Target, a bacterial aldehyde oxidase/xanthine dehydrogenase second molybdopterin binding domain-containing protein: MLSGRDRRGGRQGPVRAAAVLELAAIKAGWGRPLPPGRHRGIAVAESFGSWVAQVAEVSVSPAGEVRVHRVVCAVDCGVVVNPDTVEAQMESGIVYGLTAALMGQITIANGRVEQSNFHDYPVLRINQMPVVEVHIMPSAEAPGGVGEPGTPPIAPAVMNAIFAATGKRIRSLPVSKHDLRRA

Starting minibinder: SLAEVIELVRAIEENLEEIYELADELADLEEAVIADIDGFRVRVFYEDDDDGRILRLVILDDDGDESDEVIVTFFDDGSRSFFVFPDDDN

This is the structural model for those sequences.
Amino acid sequence: MLSGRDRRGGRQGPVRAAAVLELAAIKAGWGRPLPPGRHRGIAVAESFGSWVAQVAEVSVSPAGEVRVHRVVCAVDCGVVVNPDTVEAQMESGIVYGLTAALMGQITIANGRVEQSNFHDYPVLRINQMPVVEVHIMPSAEAPGGVGEPGTPPIAPAVMNAIFAATGKRIRSLPVSKHDLRRA
Amino acid sequence: SLAEVIELVRAIEENLEEIYELADELADLEEAVIADIDGFRVRVFYEDDDDGRILRLVILDDDGDESDEVIVTFFDDGSRSFFVFPDDDN
Repeated sequence: MLSGRDRRGGRQGPVRAAAVLELAAIKAGWGRPLPPGRHRGIAVAESFGSWVAQVAEVSVSPAGEVRVHRVVCAVDCGVVVNPDTVEAQMESGIVYGLTAALMGQITIANGRVEQSNFHDYPVLRINQMPVVEVHIMPSAEAPGGVGEPGTPPIAPAVMNAIFAATGKRIRSLPVSKHDLRRA
Repeated sequence: SLAEVIELVRAIEENLEEIYELADELADLEEAVIADIDGFRVRVFYEDDDDGRILRLVILDDDGDESDEVIVTFFDDGSRSFFVFPDDDN
């Protein structure tokens, strides 16, 4: 059957953003109940020849403290030689981006980190670390980067989760500067 | 729904040349337009930003009511990002 095959035989790019979004949503259990007090958001970005989608599962306390409990990451970085390395680099990028989004001075705009310097950078404590799951798309495409691409989607995913939790759509970072207390 | 958002993202990816052309046309306008993108009826807003070009696409139902939303940013280095706002529960 030819269903799902490209209906236009022309110059179409791959649908890699849609594919990683779908995988991240499936692996995160989108549509199933979350634990009480939990909310989630999803985002996707393309960078360095890779496509990365992330679901962030958060809670917002009555005092306005945001906690990120779980991140489900789907990545299409082309042909993979060592999946353990891809997974480790994605986790590192997620942790870097979370620190920036929650506490740091790094500016994230339109799903992209605008600063790369690490001077005076706060670090998440081990008890603040989310569980990170990385799911690698099978691909025969040329290899893409795996370090930096893990960073861009995490702040937007967290901001979407905060909106789901509070009804407040924050438009700047870090999250710690915003009053997210319950009325 | 997230399912509709994913399909709109897929439609954007399958039609990038047409989306770029739409962005070029919208850059000269001061108001949103209604477009059909692979069967999605969408209201499209344009914003030019220092980091790139931003399109906000809002899905319209048969009554013209707004629902799911996708924001796509086309960065100057040729990369893209998508913010997705499904209107169903999370």

The target site combines helix residues (A18, L21, E22, P156, N160), a strand running through I42, V44 and E46, and nearby W30, W51 and R169. All structures and binding effects here come from computation, not measurement.

## Mutant 1

Q: What does F75Y do in the binder's fourth strand?

A: It is predicted to be tolerated. The phenylalanine rests against target N110 and R112, while tyrosine makes no lasting contact, suggesting that this packing is dispensable. The starting design stays.

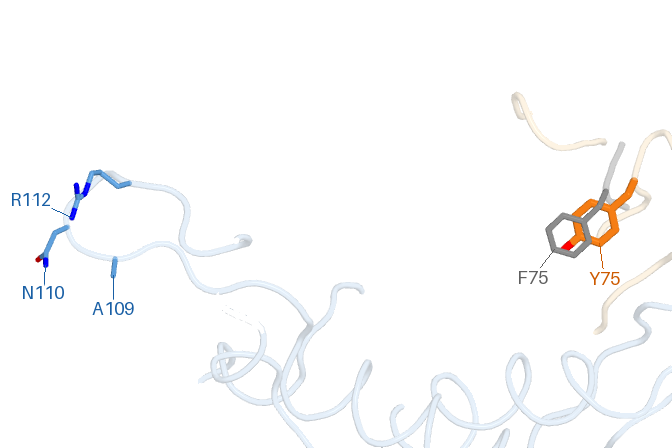
F75Y near target N110 and R112, with the old side chain gray, the new one orange and target residues blue. Only one of the repeated predictions is pictured each time, with dashes for its possible hydrogen bonds; the text counts only contacts that most of the models share.

## Mutant 2

Q: How does V84L fare in the fifth strand?

A: The modelled interaction is essentially unchanged, so the edit is not kept. Both hydrophobic residues touch target L21 and I42 and hydrogen-bond to N160 through their backbone.

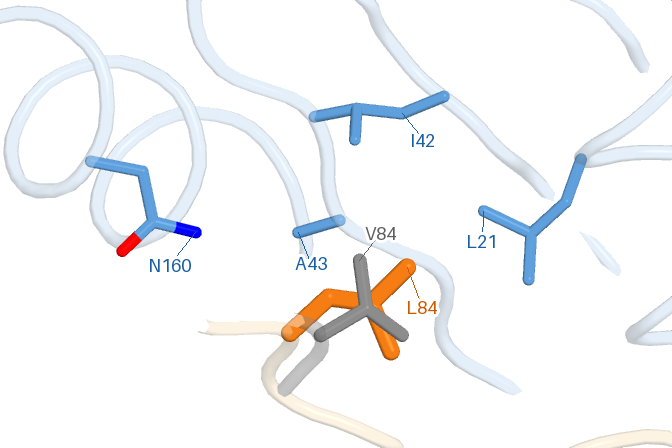
V84L with target L21, I42 and N160.

## Mutant 3

Q: What follows from R10Y/D51V/S79L, in the first helix, a loop and the fifth strand?

A: The trio is predicted to diminish binding. Tyrosine forfeits the salt bridge to target E22, and leucine trades a hydrogen bond to R112 for packing on E46 and S47. These losses may outweigh removing binder D51's negative charge near target E114, but no edit is isolated.

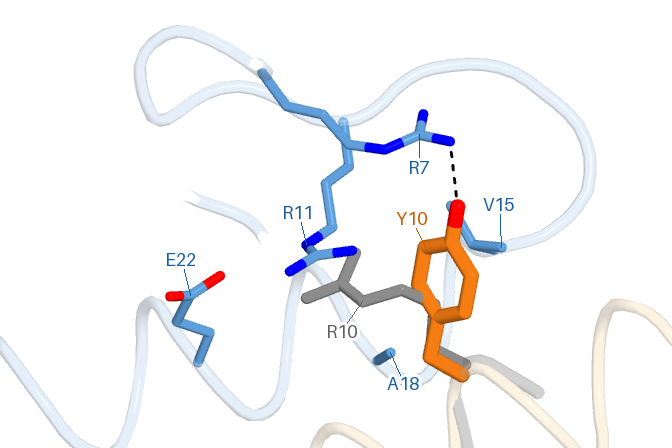
R10Y with target V15, A18 and E22.

## Mutant 4

Q: And E13D/V84S/D89E, in the first helix, fifth strand and tail?

A: The modelled interaction gets much weaker. The shorter aspartate loses hydrogen bonds to the backbone of target R16, A17 and A18, and polar serine loses packing on L21 and I42. Either could matter, and binder E89's new salt bridge to target R40 apparently cannot compensate.

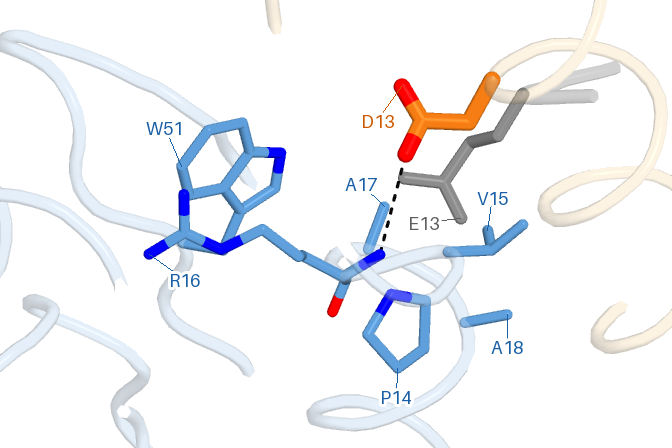
E13D with target V15, R16, A17 and A18.

## Mutant 5

Q: What happens with F82Y/V84L/F85I, all in the fifth strand?

A: The combination is predicted to be advantageous and becomes the best design so far. Binder Y82 exchanges target A17 for W51, while Y82 and L84 gain backbone hydrogen bonds with target V44 and I42. Binder I85 keeps touching target R169 but leaves N160. Closer strand pairing may explain the gain, though V84L alone changed little and no single edit can take credit.

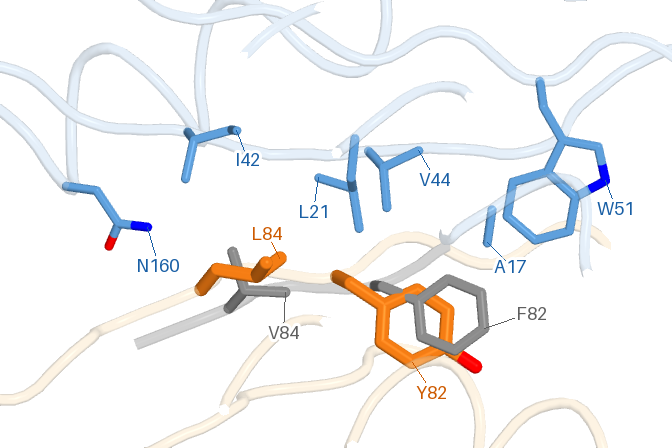
V84L and F82Y with target L21, I42, V44 and W51.

## Mutant 6

Q: Does S81L, in the same strand, matter?

A: It is predicted to boost binding and is carried forward. Serine touches target A45, whereas leucine also reaches P156, plausibly covering more of this nonpolar patch.

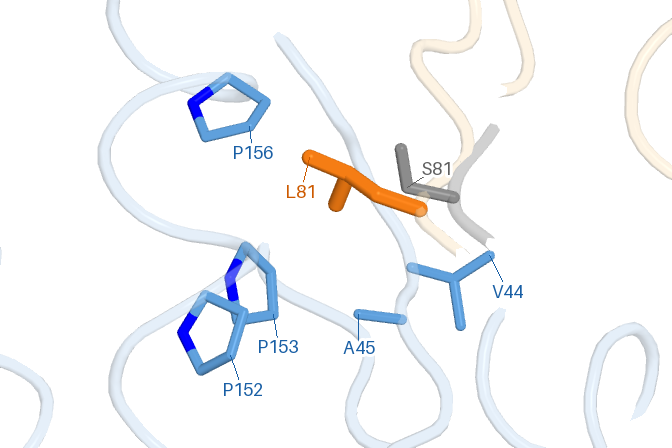
S81L with target A45 and P156.

## Mutant 7

Q: What is the effect of D77G in a binder loop?

A: It is predicted to be severely damaging. Neither residue holds a target contact, yet the binder shifts and its R10 loses the salt bridge to target E22. Glycine's flexibility might loosen the loop leading into the fifth strand.

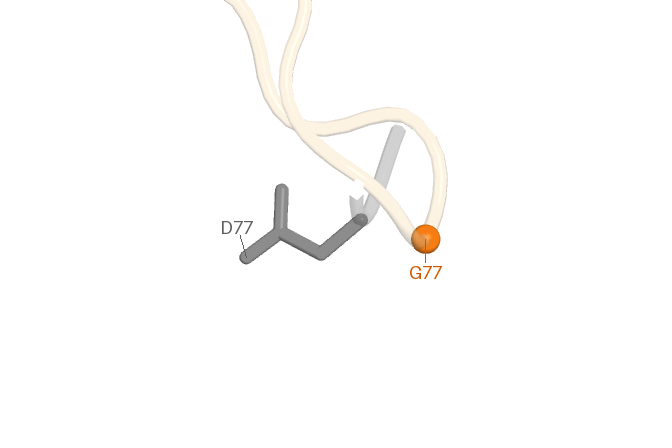
D77G, with no target residue close enough to draw.

## Mutant 8

Q: How does the fifth strand respond to F83S?

A: The modelled interaction gets stronger, making this the best design so far. Phenylalanine's packing on target P156 gives way to a hydrogen bond with N160. Binder I85 gains contact with target N160 and F163, although binder L84 loses packing on I42 and A43. A small polar residue seems to suit this spot.

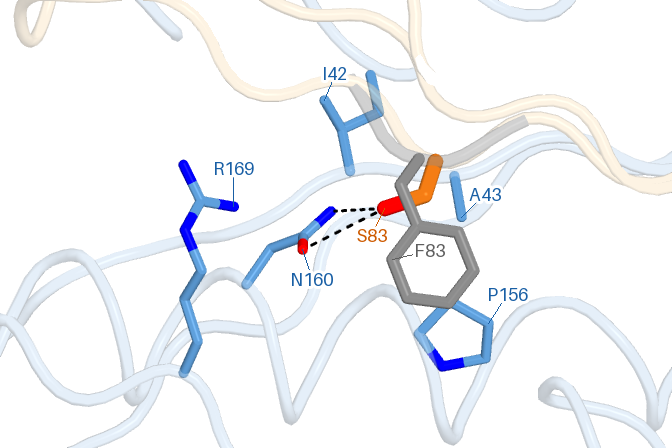
F83S with target P156 and N160.

## Mutant 9

Q: What about S83L at that same position?

A: Predicted binding diminishes sharply, so serine stays. Leucine touches target P156 but cannot replace serine's hydrogen bond to N160, and the binder moves. Like phenylalanine, it may be too bulky or too nonpolar here.

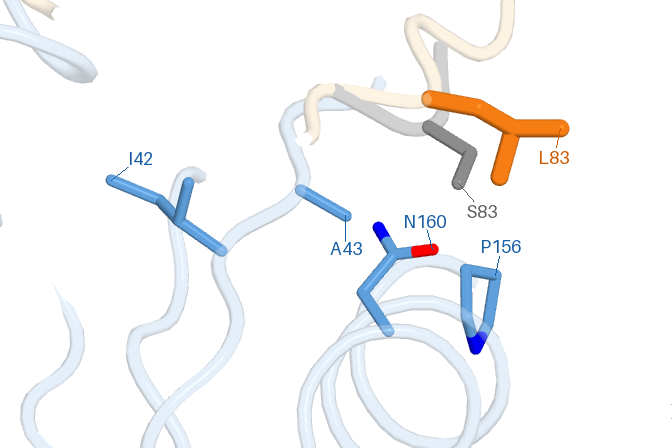
S83L with target P156 and N160.

## Mutant 10

Q: What does L2V do at the start of the binder's first helix?

A: The modelled interaction holds steady, and the edit is not adopted. Valine sits against target W30 and I42 as leucine does, so the smaller hydrophobe appears sufficient.

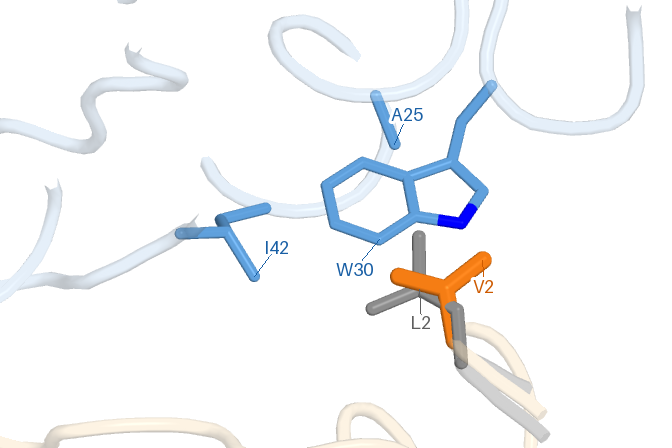
L2V with target W30 and I42.

## Mutant 11

Q: How does F75V fare in the fourth strand?

A: The modelled interaction gets far weaker. By now neither residue steadily touches the target, but the binder repositions and its E69 loses a salt bridge to target R169. Short, branched valine may support the binder's own fold less well than an aromatic ring.

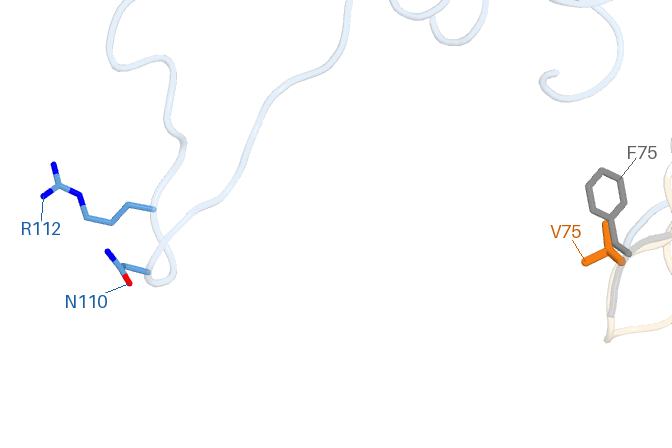
F75V near target N110 and R112.

## Mutant 12

Q: What comes of I54V in the third strand?

A: It is predicted to be neutral and is set aside. Neither side chain has a lasting target contact.

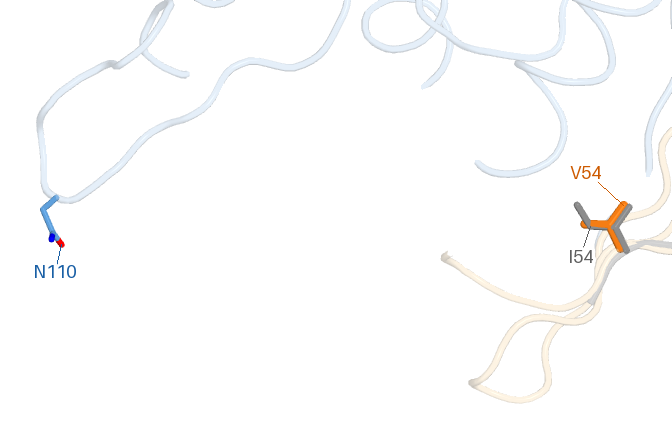
I54V near target N110.

## Mutant 13

Q: What about L8Q/R53Q/V58H, in the first helix and third strand?

A: Together they are predicted to be damaging. None of these positions engages the target before or after, but binder L2 and I6 lose contact with target I42 and A18, respectively. Replacing hydrophobic residues with polar ones might disturb the fold, though the cause cannot be singled out.

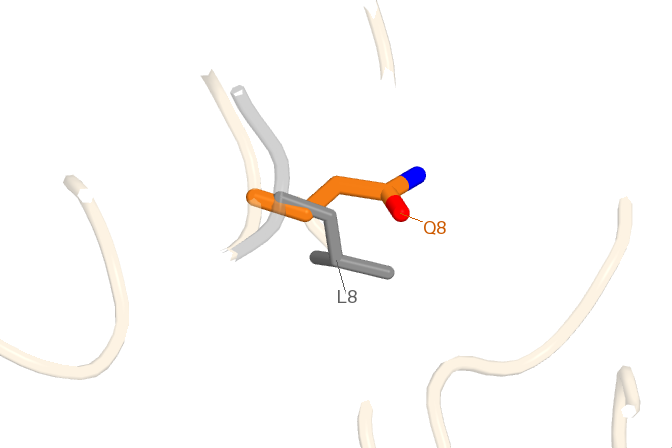
L8Q, with no target residue near enough to show.

## Mutant 14

Q: How does F75M compare in the fourth strand?

A: It is predicted to be tolerated, and phenylalanine stays. Neither keeps a target contact. With tyrosine also accepted and valine not, this position seems to need a large or long side chain.

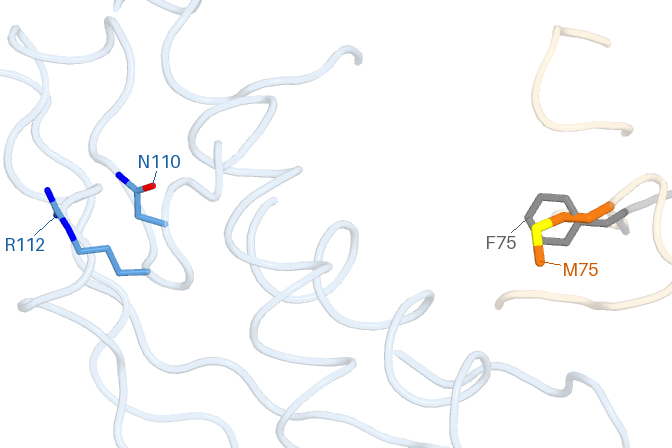
F75M near target N110 and R112.

## Mutant 15

Q: Does E18F in the first helix change anything?

A: Predicted binding stays about level, so the edit is dropped. Glutamate and phenylalanine both merely graze the target's L2.

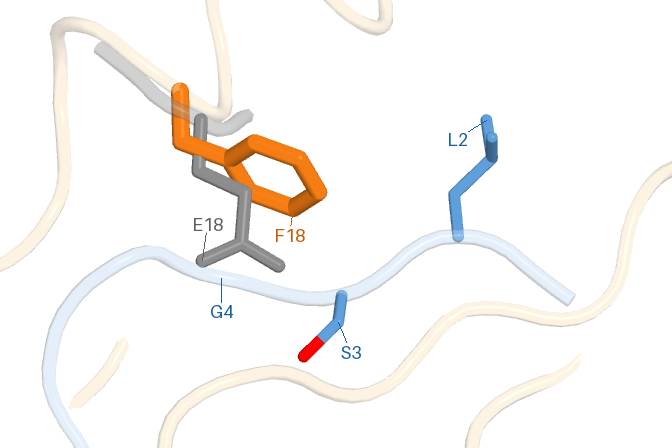
E18F with target L2, S3 and G4.

## Mutant 16

Q: What does N15G do in that helix?

A: It is predicted to make little difference and is not retained. Glycine gives up asparagine's contact with the target's L2, which therefore looks unimportant.

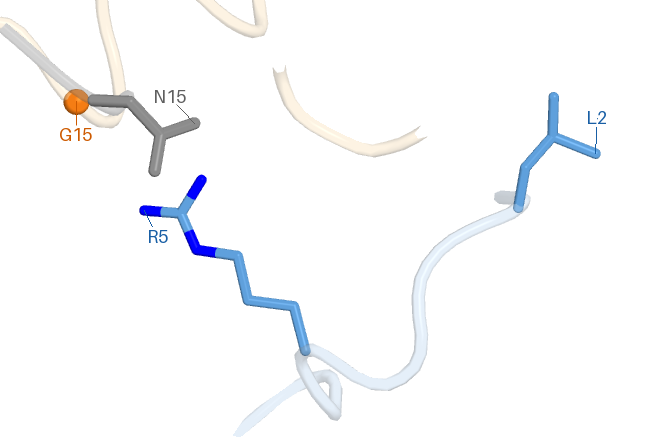
N15G with target L2 and R5.

## Mutant 17

Q: And I54Q in the third strand?

A: This is predicted to be tolerated, with isoleucine remaining. Like isoleucine and valine, polar glutamine forms no stable target contact.

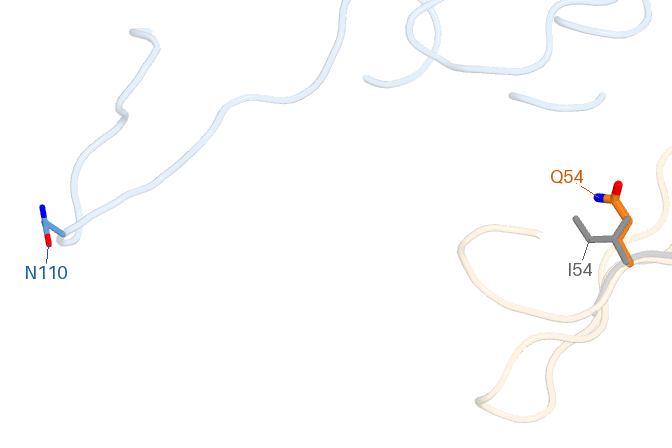
I54Q near target N110.

## Mutant 18

Q: What follows from R80Y in the fifth strand?

A: It is predicted to diminish binding. Tyrosine preserves backbone pairing with target E46 and swaps packing on W51 for a hydrogen bond, but loses arginine's salt bridge to E46. The binder shifts, and its E13 and Y82 leave target W51. Positive charge probably matters here.

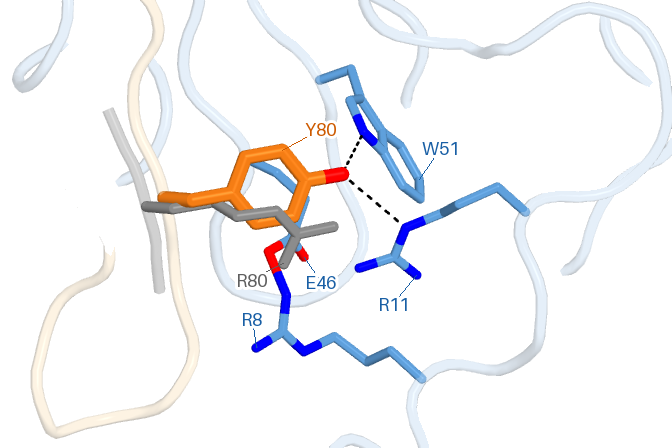
R80Y with target E46 and W51.

## The overall best design

Mutant 8, carrying S81L/F82Y/F83S/V84L/F85I, is predicted to bind far better than the start, with a confidently modelled interface.

Its sequence: SLAEVIELVRAIEENLEEIYELADELADLEEAVIADIDGFRVRVFYEDDDDGRILRLVILDDDGDESDEVIVTFFDDGSRLYSLIPDDDN

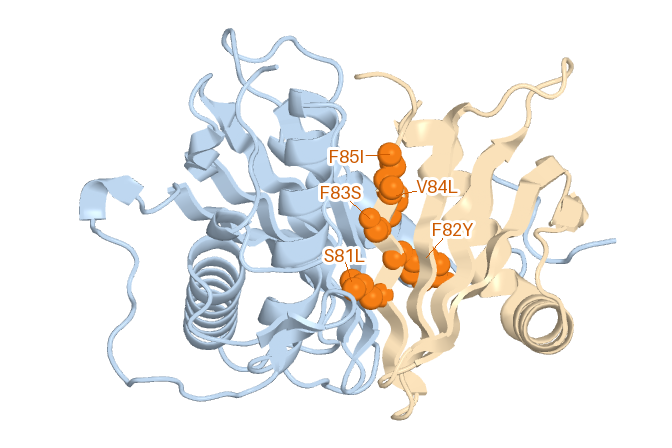
The final complex, with the target pale blue, the binder pale orange and side chains that differ from the start as orange spheres.

## What this target wants

The predictions favor a binder strand whose positions 80, 82 and 84 pair with the backbone of target E46, V44 and I42. Along it, they favor arginine at 80 for target E46, leucine at 81 for A45 and P156, and a small hydrogen-bonding residue at 83 for N160. Tyrosine at 82, leucine at 84 and isoleucine at 85, favored as a group, cover target W51, L21 and F163, respectively.

Alongside, the binder's first helix sets hydrophobic residues at 2, 6 and 9 against the target's W30, I42 and L21 surface. Binder R10 pairs with target E22, and binder E13 meets V15 and W51, though these two were only edited in combinations.

The predictions disfavor bulky hydrophobes at binder position 83 and tyrosine in place of the charge at 80. They also disfavor valine at 75 and glycine at 77, so residues without target contacts deserve care too.